Q: The target is an Smr domain-containing protein from a Chitinophagaceae bacterium: MMLYKAEEARDKMEAPLHVVDLHIEKLCYNYRGLSNAEIILLQLDTFEKYFHLAWVHHLGTLTVIHGVGKGTLKSEIHRWLKDRPEVRSFENRYHPLYGNGATVIQFAL

The starting nanobody, numbered sequentially along its chain, is: DVQLVESGGGLVQPGGSLRLSCAASESGRSFLLMAWYRQGPGEQRELVAVILLPGNAFYADSVKGRFTISRDNAKNMVYLLMSNLRPEDTAVYYCNRGSGGPWGQGTQVTVSS

This is the structural model for those sequences.
């Protein structure tokens, strides 16, 4: 591995978000051509990226809009959050536009 | 950064089986998903299978019913059991923790008719 990878430099420069919307239409313009496997992969990859960015930039909180659909996305995110030392708490929050489609994460520091 | 090492590839007859392994340099408990991709000669890398935390797995249509993805988080391992292999499955197989790099060297699977 190189000491200074372009990937690492990009991560340090990329701006965090306080709110990340994981609806597929926000992540991919031509989402109708994606398989279910491709959709869930993109959604979870995006979540993990912004979780890390929020943590390393010390934002304190992150709100994740995952929708209410089949519940797979919410369930996998919640399962993962329970096992993270960076997480003080999280709660599913009612959203005026998305119902129970959002989770608010409180970071430990 | 996470290092991913693929192994288990080889030359196999059509209809045969192989089990690919992916070793992660860090605990797999921190990963929401693990995936197998493949890249055939002259083709783009394509998603083959995704496994979420223990339980849910998703597959490309071309491999459904023939391939099984699994993971062992305690050992930081992800597996791809490939059965009823076809010449079209010939490719370099890569594992990854998401949709982007870093990519390992991959493991070559060759199914000769």
């Amino acid at each position: 591995m190189m000491l200074y990878k372009a990937e690492e430099a990009r991560d340090k420069m990329e701006a965090p978000l306080h709110v990340v919307d994981l609806h597929i239409e926000k992540l991919c313009y031509n989402y109708r051509g994606l398989s279910n496997a491709e959709i869930i992969l993109l959604q979870l990859d995006t979540f993990e990226k912004y979780f890390h960015l929020a943590w390393v930039h010390h934002l304190g909180t992150l709100t994740v809009i995952h929708g209410v659909g089949k519940g797979t996305l919410k369930s996998e995110i919640h399962r993962w959050l329970k096992d993270r030392p960076e997480v003080r708490s999280f709660e599913n929050r009612y959203h005026p536009l998305y119902g129970n489609g959002a989770t608010v994460i409180q970071f430990a520091l | 950064d996470v290092q991913l090492v693929e192994s288990g590839g080889g030359l196999v007859q059509p209809g045969g089986s192989l089990r690919l392994s992916c070793a992660a340099s860090e605990s797999g408990r921190s990963f929401l998903l693990m995936a197998w991709y493949r890249q055939g000669p002259g083709e783009q890398r394509e998603l083959v299978a995704v496994i979420l935390l223990p339980g849910n797995a998703f597959y490309a249509d071309s491999v459904k019913g023939r391939f099984t993805i699994s993971r062992d988080n305690a050992k930081n391992m992800v597996y791809l059991l490939m059965s009823n292999l076809r010449p079209e499955d010939t490719a370099v197989y890569y594992c990854n923790r998401g949709s982007g790099g870093p990519w390992g060297q991959g493991t070559q699977v060759t199914v000769s008719s």

A: Every structure and binding outcome here comes from computation, not experiment.

Q: What does L32->H + N56->H + S99->V do to the nanobody?

A: Predicted affinity is far lower, with no reliable placement on the target. In the parent sequence, CDR1's L32 rests against target L44, F47 and W80, CDR2's N56 grazes target E76, and CDR3's S99 hydrogen-bonds to target D45. Histidine is more polar than leucine and valine lacks serine's hydroxyl, so either loss could matter.

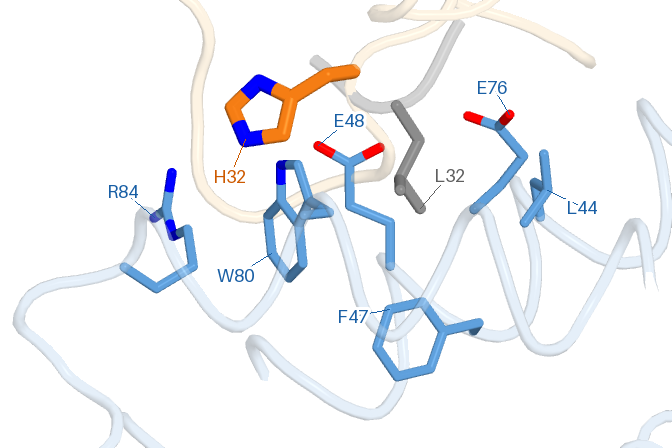
L32->H laid onto the earlier pose near target L44, F47 and W80, with the old side chain gray, the new one orange and target residues blue. Here and below, any dashes link polar atoms that lie close in one sampled model; the text follows the consensus of the predictions, so the two can differ.

Q: What about L52->H + L53->F in CDR2?

A: This mutant underperforms badly in silico, and its binding mode is uncertain. The original leucines touch target L44 and E76 from position 52, and target W80 from 53. Rigid rings may fit poorly there, but the pair does not separate their effects.

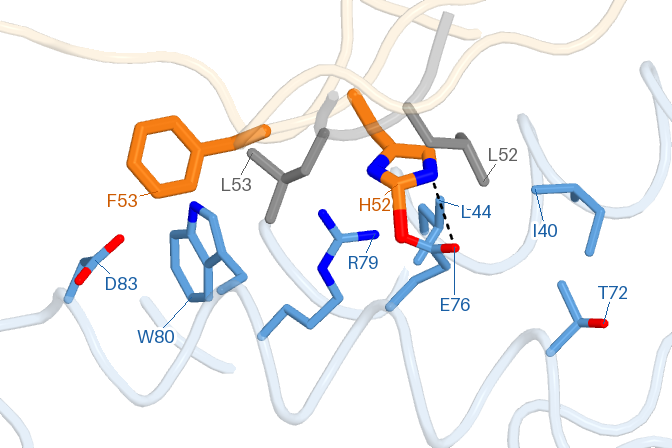
L52->H + L53->F beside target L44, E76 and W80.

Q: And L33->Y + F58->L + S99->T?

A: Predicted affinity is far higher, making this the parent sequence. In CDR1, Y33 keeps leucine's contacts with target L41 and L44 and adds a hydrogen bond to D45. Tyrosine plausibly suits a greasy patch edged by an acid, though the mutations share the credit. Binder L58 keeps target A37 but loses I40, and T99 only brushes D45. The binder's L53 backbone gains a hydrogen bond to target E76, while L52 leaves target L44.

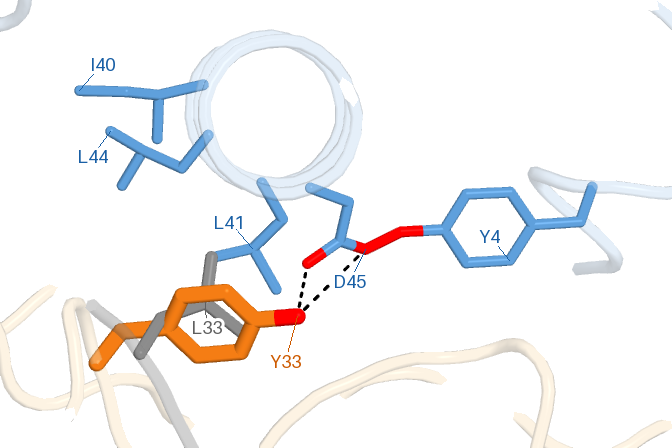
L33->Y beside target L41, L44 and D45.

Q: How does L32->P + Y33->S fare?

A: It falls far below the parent sequence in silico, without a dependable pose. The mutations remove the leucine lying against target L44, F47, E48 and W80, and the tyrosine ring reaching L41, L44 and D45. Proline may also distort CDR1.

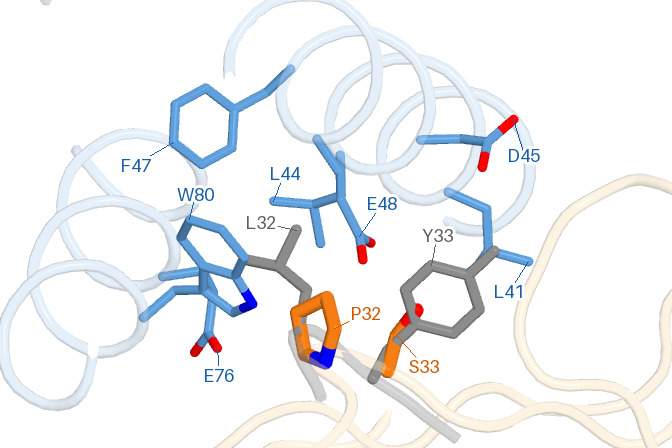
L32->P + Y33->S near target L41, L44, D45 and W80.

Q: What happens with L32->G alone?

A: Predicted affinity drops sharply, and no convincing complex emerges. Glycine leaves nothing to cover target L44, F47 and W80 and may loosen the loop, suggesting that this leucine is an anchor.

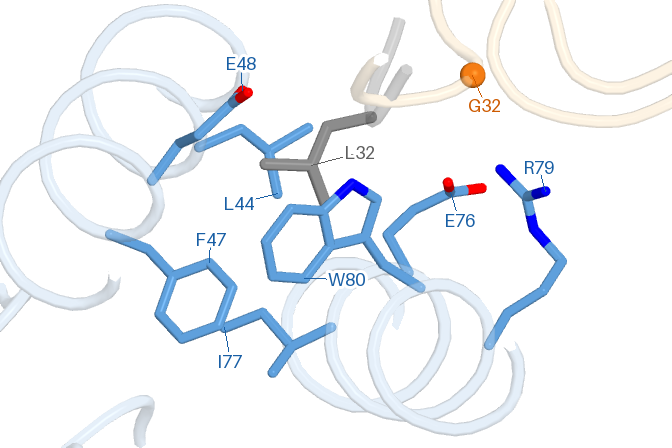
L32->G facing target L44, F47, E48 and W80.

Q: And L32->Y?

A: It underperforms by a wide margin in silico. The tyrosine meets target R79 and W80, giving up L44, F47 and E48, and the binder's S30 backbone loses its hydrogen bond to W80. Binder Y33 gains a hydrogen bond to target E48 and T99 reaches target L41, without compensating. The ring apparently cannot settle where leucine does.

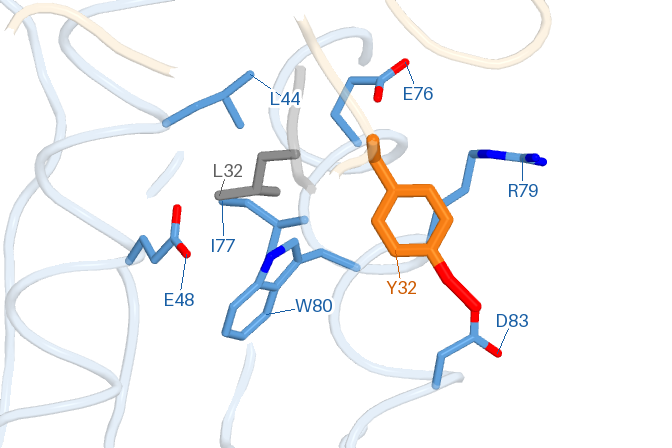
L32->Y among target L44, E48, R79 and W80.

Q: What comes of F31->N + L52->Y + T99->I?

A: Predicted affinity is much lower, and the docking is unresolved. Beforehand, binder F31 skims target W80, L52 leans on E76, and T99 skims D45. Isoleucine offers that acid no hydroxyl and tyrosine may crowd CDR2, but the cause remains open.

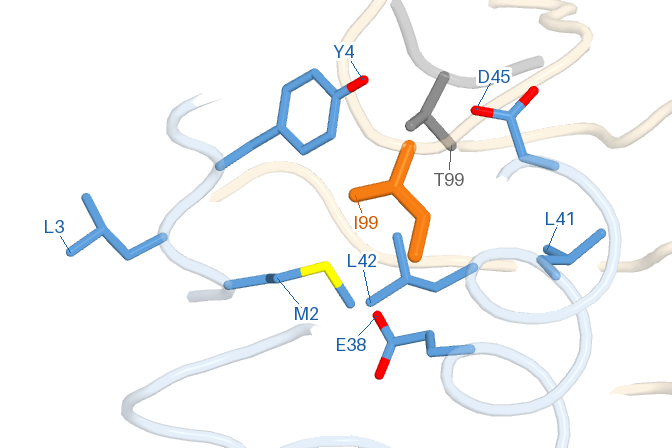
T99->I near target L41, L42 and D45.

Q: How about L32->F + L52->F + L53->Y?

A: The mutant underperforms in silico. F32 touches target L44, F47, E76, I77 and W80, with a backbone hydrogen bond to R79, and F52 spreads over I40, L41, L44 and E76. However, Y53 keeps only target R79, losing W80 and the E76 hydrogen bond, and binder R97 loses its salt bridge to target E48. The added bulk may cost more in polar pairings than it gains in packing.

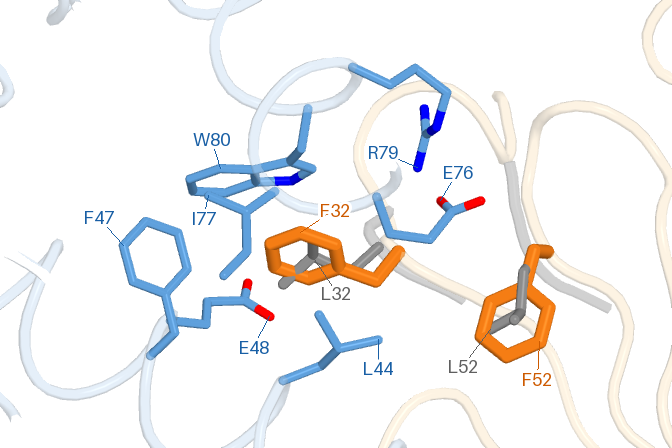
L32->F + L52->F near target L44, F47, E76 and W80.

Q: What does L32->I + Y33->P give?

A: Far lower predicted affinity, with no trustworthy pose. Proline cannot reproduce tyrosine's hydrogen bond to target D45, and isoleucine, branching closer to the backbone, may miss leucine's seat against target L44, F47 and W80.

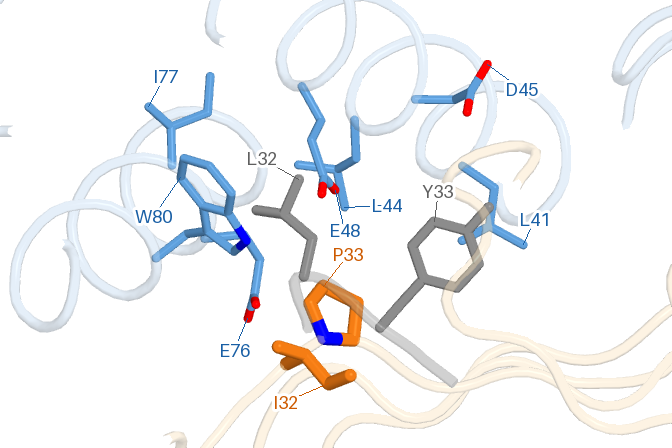
L32->I + Y33->P near target L41, L44, D45 and W80.

Q: And L53->F by itself?

A: Predicted affinity is about unchanged, so the parent sequence stays. Phenylalanine keeps target R79 but loses W80 and the backbone hydrogen bond to E76, which therefore seem dispensable here. That points toward L52->H in the earlier pair, although the parent sequence differed then.

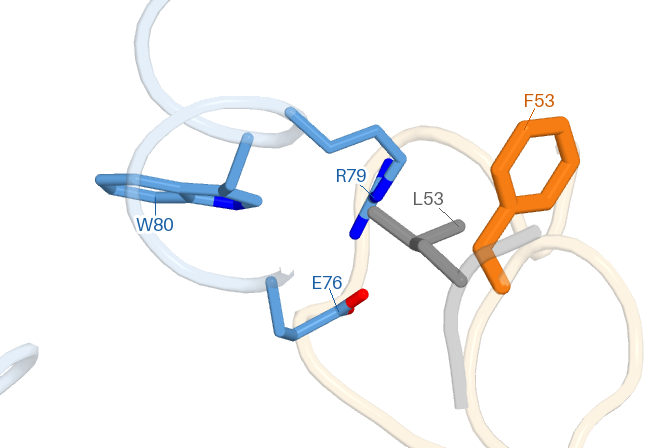
L53->F beside target E76, R79 and W80.

Q: What follows from F31->T + R97->L?

A: Predicted affinity is lower. T31 grazes target W80 just as phenylalanine does, but leucine at 97 in CDR3 has no lasting target contact, whereas arginine forms a salt bridge with E48. Losing that charge pair is the likelier cause, though it is not isolated.

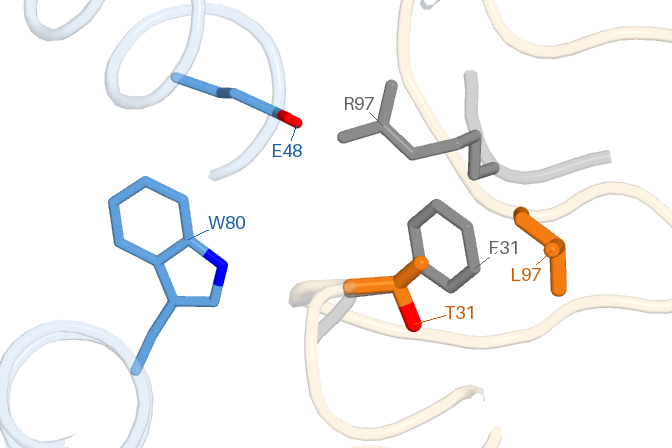
F31->T + R97->L near target E48 and W80.

Q: What about P54->S in CDR2?

A: It outperforms in silico and becomes the parent sequence. Serine preserves proline's contact with target R79 and hydrogen-bonds to E76 through both backbone and side chain. Proline has neither an amide hydrogen nor a hydroxyl, so supplying donors to this acid probably explains the gain.

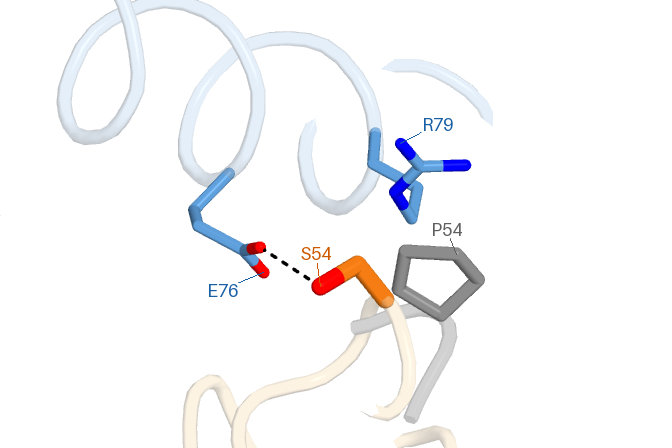
P54->S beside target E76 and R79.

Q: And A57->L + G98->T?

A: Predicted affinity rises, and both mutations carry forward. Position 57 in CDR2 stays off the target, and 98 in CDR3 still only brushes target D45. Neighboring T99, however, now rests on target L41 and hydrogen-bonds to D45 through backbone and side chain. Replacing flexible glycine may steady CDR3, but L57 could contribute too.

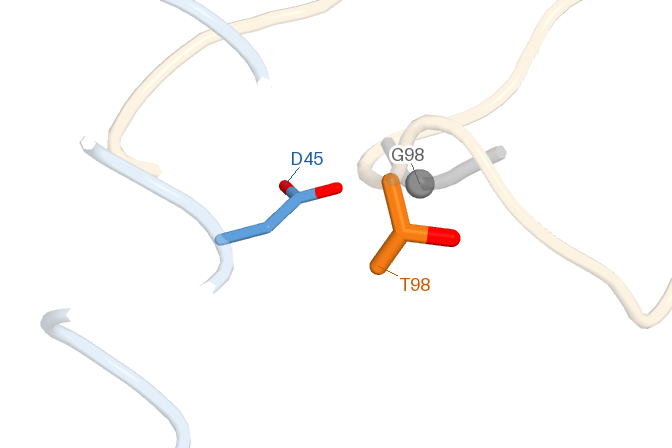
G98->T near target D45.

Q: How does L52->N + L53->K do?

A: It underperforms heavily in silico, leaving the placement in doubt. Polar side chains replace leucines that contact target E76, R79 and W80. Lysine may be repelled by R79, and position 52 may need leucine's shape and hydrophobicity.

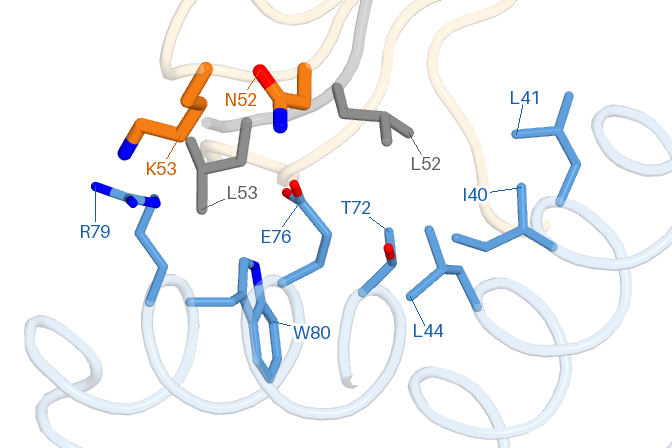
L52->N + L53->K laid onto the earlier pose near target E76, R79 and W80.

Q: What is the effect of L32->I + Y33->W?

A: Predicted affinity is far lower. The nanobody shifts: I32 has no stable contact, and W33 meets target L44, E76 and W80, abandoning L41 and D45. Binder S30 loses its hydrogen bond to target W80, and S54 leaves target R79. Tryptophan may be too large for tyrosine's place, though isoleucine could share the blame.

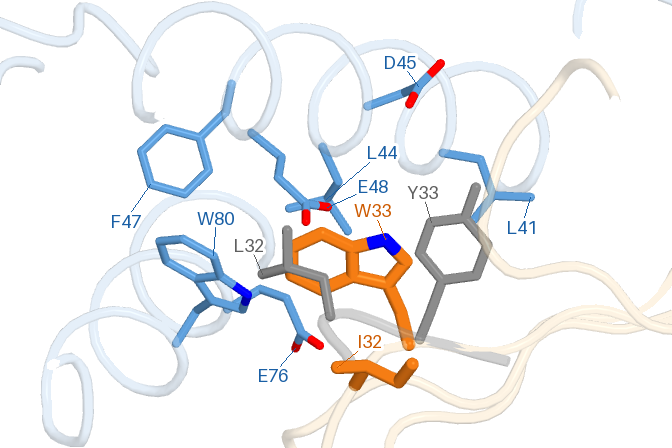
L32->I + Y33->W near target L44, D45, E76 and W80.

Q: And Y33->G?

A: The parent sequence far outperforms it in silico. Glycine hardly reaches target L41 and L44 and loses D45. Binder T99 also loses its hydrogen bonds to D45, and framework L47 leaves target L41. New contacts, including binder N56 with target E76 and T99 with E38, do not make up for this. Tyrosine seems to support its neighbors as well as make its own contacts.

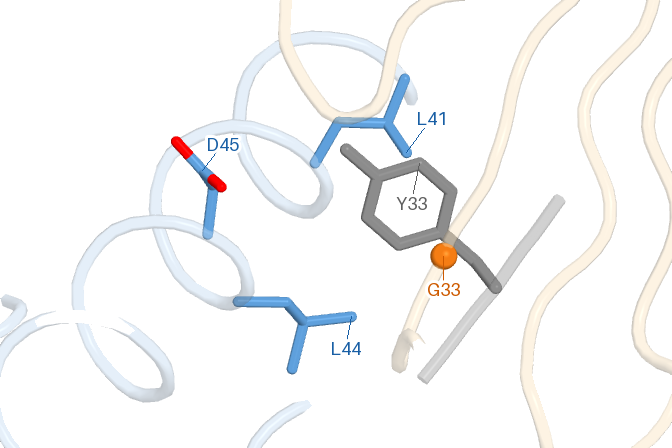
Y33->G facing target L41, L44 and D45.

Q: What does R29->Y do in CDR1?

A: Predicted affinity is essentially level, and the parent sequence stands. Arginine sits near the like-charged target R84, which tyrosine merely grazes. Any repulsion at this edge appears to matter little.

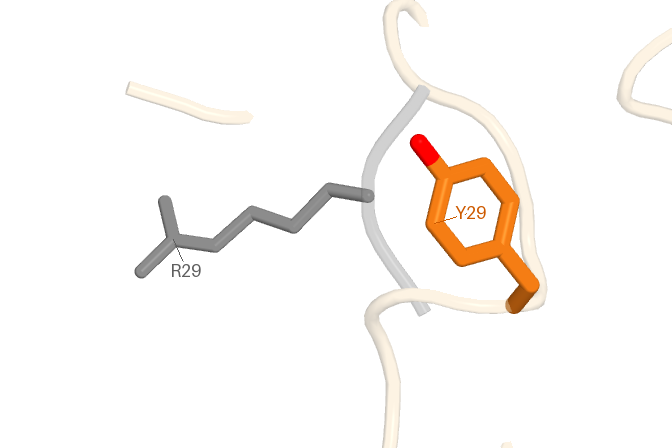
R29->Y with the old binder laid onto the new pose and no target residue close enough to draw.

Q: Which design is best overall?

A: The one carrying L33->Y + P54->S + A57->L + F58->L + G98->T + S99->T, with far higher predicted affinity than the start and a confidently modelled interface: DVQLVESGGGLVQPGGSLRLSCAASESGRSFLYMAWYRQGPGEQRELVAVILLSGNLLYADSVKGRFTISRDNAKNMVYLLMSNLRPEDTAVYYCNRTTGGPWGQGTQVTVSS

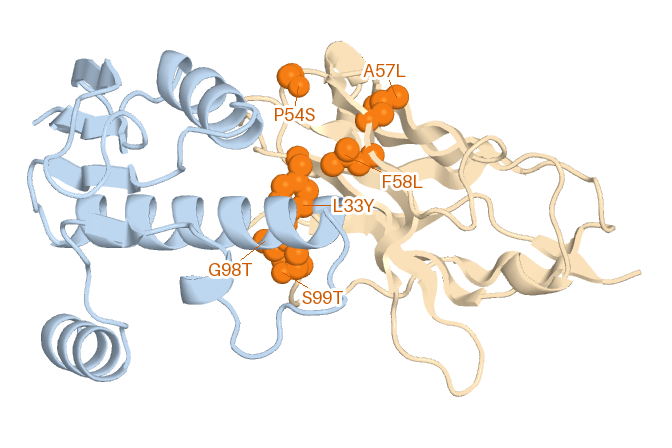
The whole final complex, with the target pale blue, the binder pale orange and side chains that differ from the start as orange spheres.

Q: What does this target want from a binder?

A: The predictions favor well-fitted hydrophobic side chains on its helical surface, with polar partners for the surrounding acids. Binder 32 favors leucine against target L44, F47 and W80. Binder 33 favors tyrosine, covering target L41 and L44 while hydrogen-bonding to D45. Binder L47, V50 and L58 extend the nonpolar cover across target A37 and L41.

Around that core, the models favor serine at binder 54 for target E76, threonine at 99 for D45, and probably arginine at 97 for E48. Leucine is the safest choice at binder 52, although it is only ever changed alongside other positions. Binder 53 tolerates phenylalanine, and 29 tolerates tyrosine.

The predictions disfavor stripping the side chain from binder 32 or 33, placing tyrosine at 32, and making 52 and 53 polar together. Bigger rings that broaden contact while disrupting hydrogen bonds and salt bridges also appear to be a poor trade.